The starting design is a nanobody modelled against a bacterial MIP18 family-like domain-containing protein. Its CDR3 lies along a target strand and pairs with the backbone there, while CDR1 and CDR2 add salt bridges. All structures and outcomes here are computational predictions, presumably reasonable but not measured.

Target: MRTELNEVEKRVVEELKKVKDPETGSDIVSLGLVYGMTIEGSYAEIWVSFARRLNVCPFCKAIGWTMIDKITRDIVARLEAMGFRRIKVVESINPSIAYYGGEEEG

Starting nanobody: QVQLQESGGGLVQAGGSLRLSCTASGRTSIIKEMGWFRQAPGKEREFVATVRWSDGSTDYADSVKGRFTISRDNAKNTVYLQMNSLKPEDTAVYYCAAARIIPLYPDRGWHYWGQGTQVTVSS

Modelled complex:
Amino acid sequence: MRTELNEVEKRVVEELKKVKDPETGSDIVSLGLVYGMTIEGSYAEIWVSFARRLNVCPFCKAIGWTMIDKITRDIVARLEAMGFRRIKVVESINPSIAYYGGEEEG
Amino acid sequence: QVQLQESGGGLVQAGGSLRLSCTASGRTSIIKEMGWFRQAPGKEREFVATVRWSDGSTDYADSVKGRFTISRDNAKNTVYLQMNSLKPEDTAVYYCAAARIIPLYPDRGWHYWGQGTQVTVSS
């Protein structure tokens, strides 16, 4: 993981380290799932790699979506607690896929 | 949306220097970071250096620290790689890359790539 983050980015990374993947018990930063972020004032956009949980057998896809939803909700709740007012969580492999905040308000 | 064009590659003797340039065009306002990668024949592409567009902060692979310097010129949408004390091991195709996020890892999160420029260091 890179070491040249600004203070806000460091705080976001520290909060994301508290977000656990229910399947493994490890946090999403340690698992390498968080590819990066864009922070602009009260706007936070987090890029995460969840797509592999959906490239499984048809019977496993419902479990995958449930886990993605749990992790995404945890991310959003923690960022809201930090004071971010607009939050987006997108798929790193295909950023047109949004797990939260998909359509821009405005 | 973003096009990247490298220049400055060539043949140089060991111990010599080269300066690579990469100019971004198109929707350049979305760029948050730019960097250089390289790929030698038969090897995986590897991170060389990055520069954050907003404040110019840099990061380097251990193999090039102290020899290579990345810099930017925001007015020209251009990033440079000054390569000094070149070794035959630096021989590779050098690629410019751009990201519209701040990548947490230098080996992922890069979305725009140039076509590459060959650097050959003879012994």

Numbering is sequential along each chain, without an antibody scheme. Residues are the nanobody's unless marked as the target's. Each candidate is built on, and compared with, the best design so far, called the template.

## Candidate 1: I102L, Y105K

In CDR3, I102 rests against target R2 and E9 and pairs its backbone with target M37. Y105 touches target M1 and hydrogen-bonds to the backbone of target V29. The candidate scores far below the template, with no reliable pose. Leucine's different branching, the loss of the tyrosine ring, or both may be responsible.

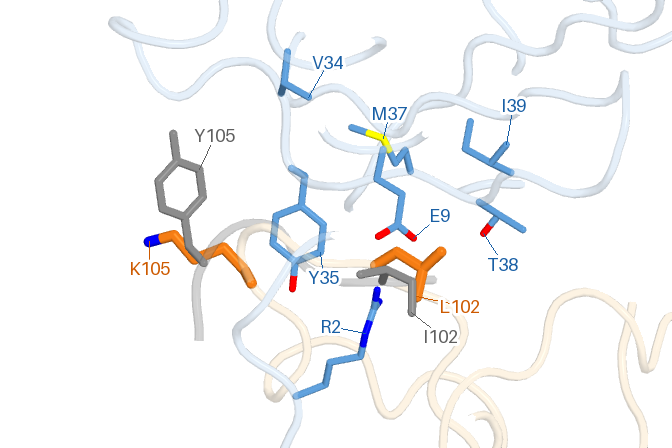
I102L and Y105K near target R2, E9 and M37, with old side chains gray, new ones orange and target residues blue. Dashes in these pictures mark polar contacts in a single prediction; a bond that most other predictions lack is treated as absent in the text.

## Candidate 2: I101L, P103V

I101 sits on target G36, M37 and W47, and the P103 backbone hydrogen-bonds to target R2. Computed binding drops sharply, and the nanobody's placement becomes uncertain. Both mutations keep this CDR3 stretch nonpolar, so shape or proline's rigidity probably matters.

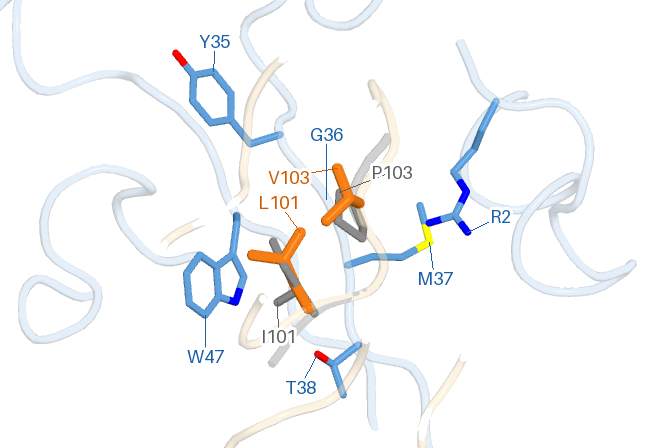
I101L and P103V beside target R2, G36 and W47.

## Candidate 3: Y105R, R108P

Y105 reaches target M1 and V29, while R108, also in CDR3, lies against target Y35 and hydrogen-bonds to the backbone of target G32. The pair is predicted to be strongly deleterious. No dependable complex emerges; proline cannot donate arginine's hydrogen bond and may also distort the loop.

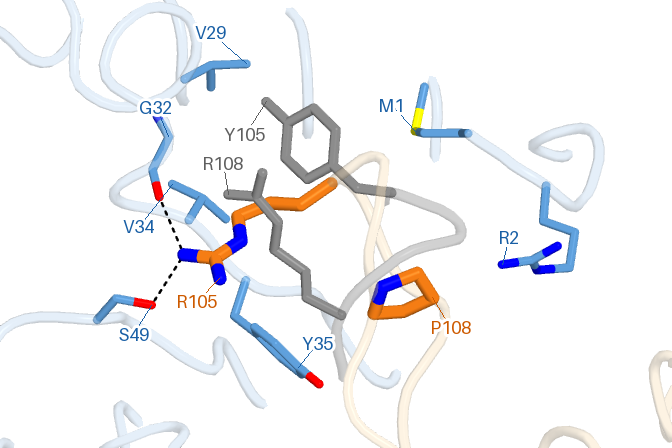
Y105R and R108P with target V29, G32 and Y35.

## Candidate 4: L104F, G109R

L104 nestles among target L5, V13, V34, Y35 and M37, with backbone hydrogen bonds to target R2 and Y35. G109, further along CDR3, grazes target Y35. This candidate ranks much lower and has no settled pose. Phenylalanine may overfill the hydrophobic site, or the loop may need glycine's flexibility.

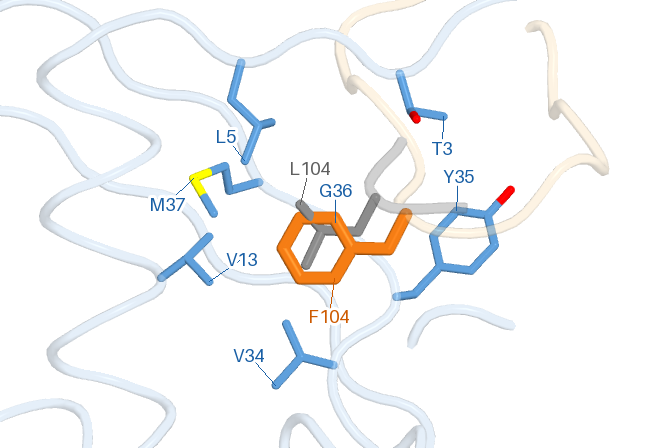
L104F among target L5, V13, V34 and M37.

## Candidate 5: R52L, P103S

R52 in CDR2 forms a salt bridge with target E9 and hydrogen-bonds to the backbone of target E4, though it lies near the like charge of target R2. The P103 backbone bonds to that same arginine. By the model, the mutant is far less likely to bind, and its position is unclear. Leucine cannot keep the salt bridge, and serine may loosen CDR3.

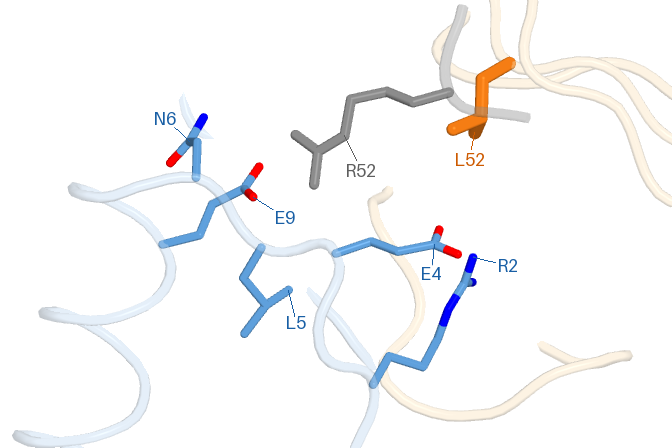
R52L near target R2, E4 and E9.

## Candidate 6: D59A, R100S

D59 in CDR2 only brushes target R2. R100 in CDR3 leans on target W47, and its backbone hydrogen-bonds to target T38. The change is predicted to be about neutral, and the template stays. A59 grazes target E4, S100 grazes target T38 and W47, and R52 loses its bond to target E4. The lost contacts appear dispensable in this setting.

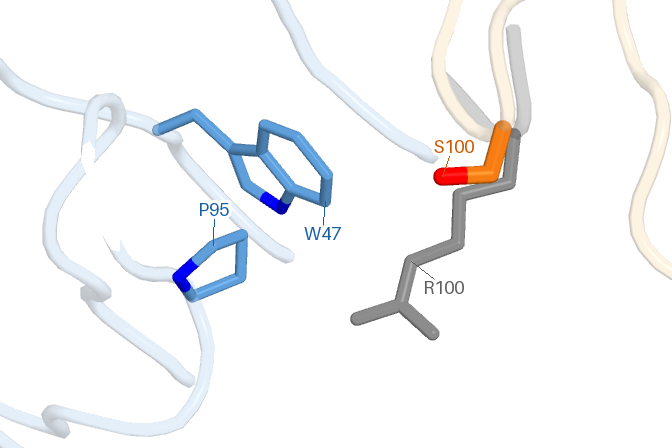
R100S beside target W47 and P95.

## Candidate 7: R100L, G109R

R100 contacts target T38 and W47, and G109 lies just within reach of target Y35. Computed binding falls steeply, leaving no trustworthy pose. Since a candidate with S100 holds level and both with R109 do poorly, G109R is the likelier cause, although it is never tested alone.

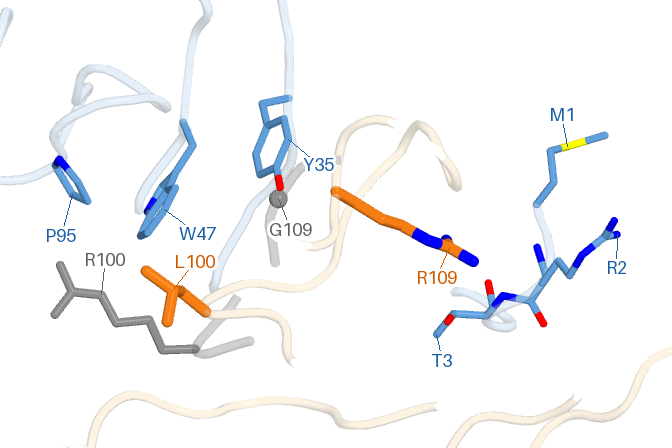
R100L and G109R near target Y35, W47 and P95.

## Candidate 8: E33L, L104Q

E33 in CDR1 forms a salt bridge with target R2, and L104 fills the hydrophobic site around target L5 and V34. The result ranks far lower, and the model cannot place it with confidence. Burying a polar amide among nonpolar side chains is plausibly costly.

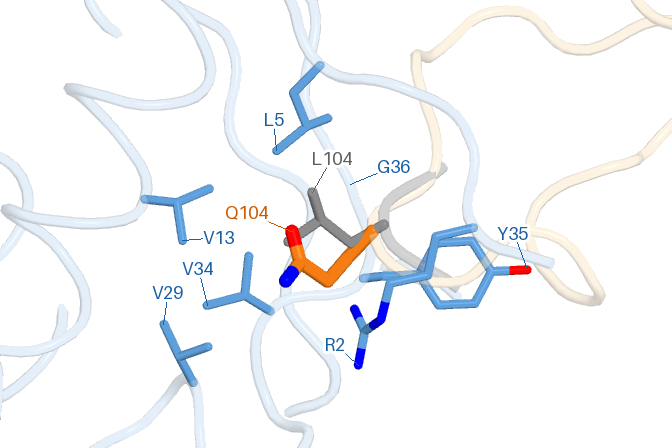
L104Q among target L5, V13 and V34.

## Candidate 9: T58I, P103D

T58 in CDR2 makes slight contact with target E4, while P103 holds target R2 through its backbone. These mutations are predicted to be highly deleterious, with no clear docking. Aspartate might seem suited to a nearby arginine, but losing proline's constraint on the loop may outweigh any attraction.

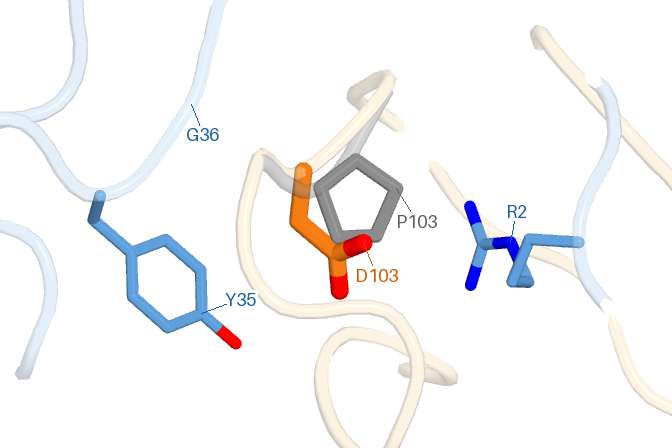
P103D beside target R2, Y35 and G36.

## Candidate 10: R52D, R100W

R52 pairs with target E9, and R100 lies on target W47. The candidate scores far below the template and lacks a credible pose. Reversing the charge at 52 probably repels target E9; what the bulky tryptophan contributes cannot be separated out.

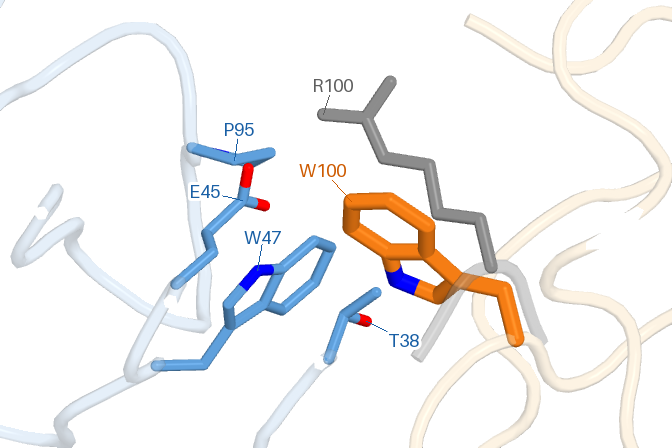
R100W near target T38, W47 and P95.

## Candidate 11: E33W, R52H

E33 and R52 form salt bridges with target R2 and E9, respectively. The model finds this variant much less likely to bind and gives no firm placement. Histidine, shorter and mostly neutral, is probably a poor substitute for arginine, and tryptophan may crowd the target's N-terminus.

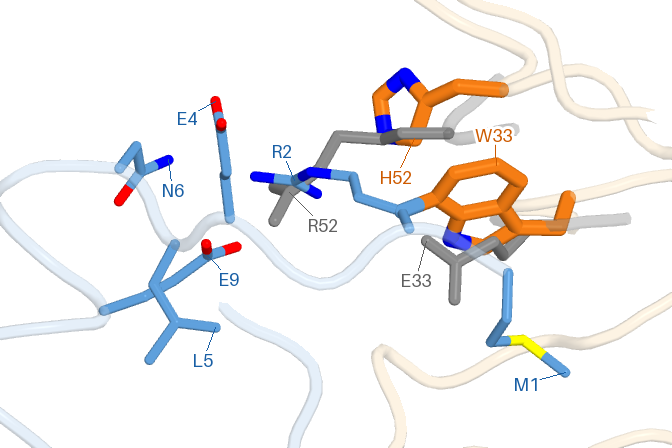
E33W and R52H with target R2, E4 and E9.

## Candidate 12: K32R, I101W

K32 in CDR1 forms a salt bridge with target E40, and I101 covers target G36, M37 and W47. Computed binding goes down. R32 keeps the bridge and W101 touches target G36, W47 and S92, but H111 in CDR3 loses contact with target W47. The large indole may displace the histidine.

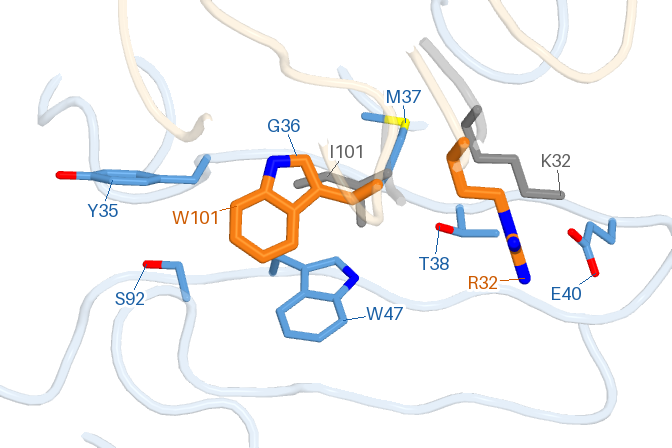
K32R and I101W near target E40, W47 and S92.

## Candidate 13: E33A, I101F

E33 pairs with target R2, while I101 occupies the patch at target G36, M37 and W47. The candidate scores above the template and replaces it.

A33 has no steady contact, and F101 lies on target Y35, G36 and W47. R100 gains target P95 but loses its bond to target T38. The P103 backbone bond moves from target R2 to target T3, P106 meets target R2, and R52 is no longer near that like charge. A phenyl ring may suit the flat patch over glycine between aromatic residues, and the rearrangement may ease repulsion, but neither mutation can be credited alone.

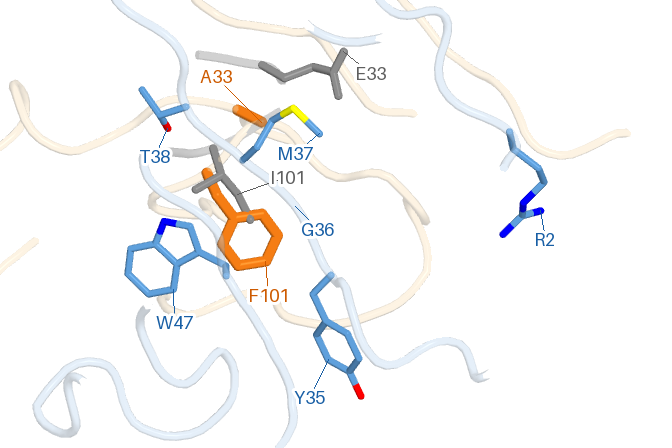
E33A and I101F with target R2, Y35, G36 and W47.

## Candidate 14: M34V, D55S

Neither M34 in CDR1 nor D55 in CDR2 touches the target consistently. The pair is predicted to be beneficial and joins E33A and I101F in the template. The new residues make no steady contact either, and P106 leaves target R2. The contacts do not explain the gain; an indirect effect on loop shape or charge is possible.

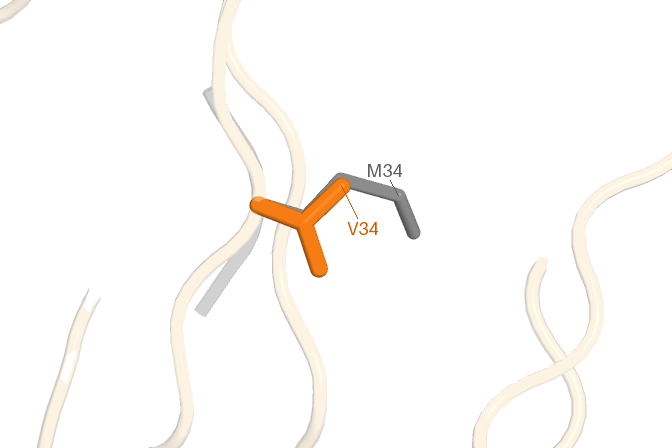
M34V, with no target residue close enough to draw.

## Candidate 15: L104G, P106I

In the current template, L104 sits against target L5 and V34 and pairs its backbone with target T3 and Y35. P106 rests on target M1. The mutant ranks far lower, without a reliable pose. Glycine would leave the hydrophobic site empty, and both mutations may make CDR3 too flexible.

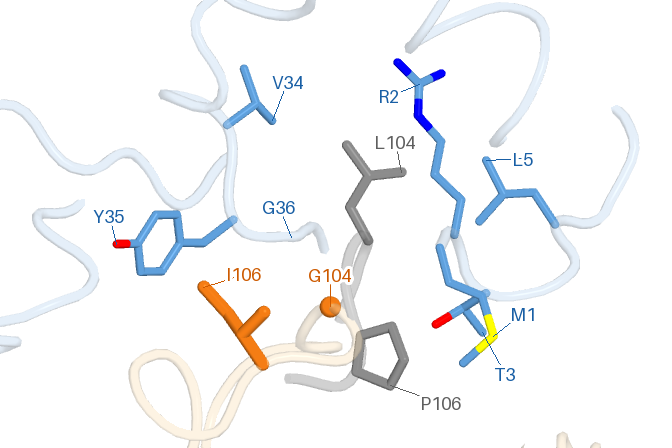
L104G and P106I laid onto the template's pose, near target M1, L5 and V34.

## Candidate 16: Y105F, H111N

Y105 now lies against target R2 and still bonds to the backbone of target V29. H111 touches target W47 and P95 and hydrogen-bonds to the backbone of target S92. Computed binding declines. F105 stays on target R2 but lacks the hydroxyl for the hydrogen bond, and N111 only skims histidine's former partners. D59 loses contact with target T3, as does R100 with target P95. Either mutation could account for the drop.

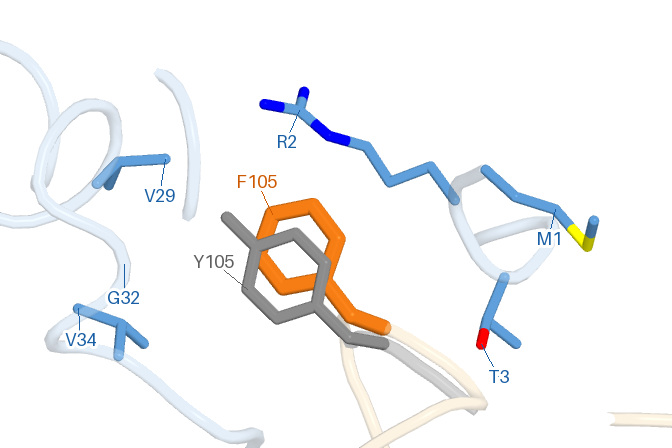
Y105F beside target R2 and V29.

## Candidate 17: P103A, Y105E

The P103 backbone bonds to target T3, and Y105 spans target R2 and V29. This candidate scores far below the template. A103 only brushes target R2, Y35 and G36, E105 hardly reaches target R2, and D59 again loses target T3. Glutamate forms no salt bridge to offset the missing ring and hydroxyl, and alanine may relax the loop.

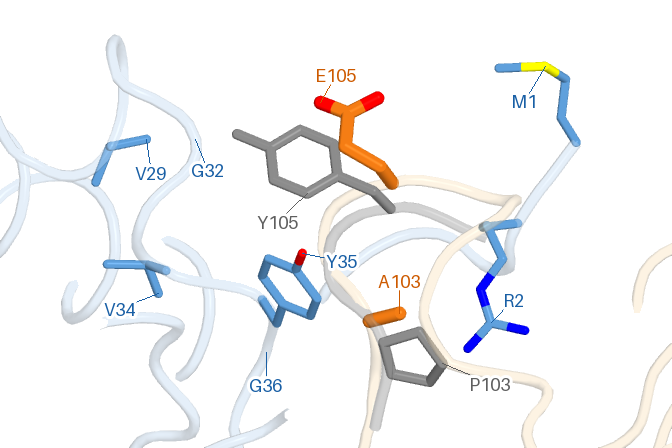
P103A and Y105E near target R2, V29 and Y35.

## Final design and target preferences

The best design is candidate 14, carrying E33A, M34V, D55S and I101F. It ranks far higher than the start, and its interface is predicted with confidence.

Final nanobody: QVQLQESGGGLVQAGGSLRLSCTASGRTSIIKAVGWFRQAPGKEREFVATVRWSSGSTDYADSVKGRFTISRDNAKNTVYLQMNSLKPEDTAVYYCAAARFIPLYPDRGWHYWGQGTQVTVSS

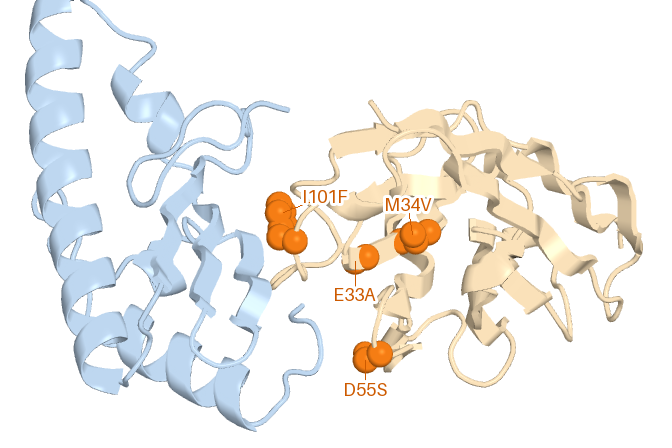
The final complex, with the target pale blue, the nanobody pale orange and side chains that differ from the start as orange spheres.

Because mutations come in pairs, preferences at single positions are inferences. The predictions favor a CDR3 whose backbone pairs with target T3, Y35 and M37 through I102, P103 and L104, with proline to hold the shape and leucine against target L5 and V34. They favor a medium-sized aromatic at 101 over target Y35, G36 and W47, tyrosine at 105 for both ring and hydroxyl, R108 on target Y35, and histidine at 111 by target W47, S92 and P95. Positive residues at 32 and 52 meet target E40 and E9. The salt bridge at 33 appears unnecessary, and V34 with S55 seems to help indirectly.

The predictions argue against replacing P103, R52 or Y105, against a larger, polar or absent side chain at 104, and probably against tryptophan at 101, proline at 108 and arginine at 109.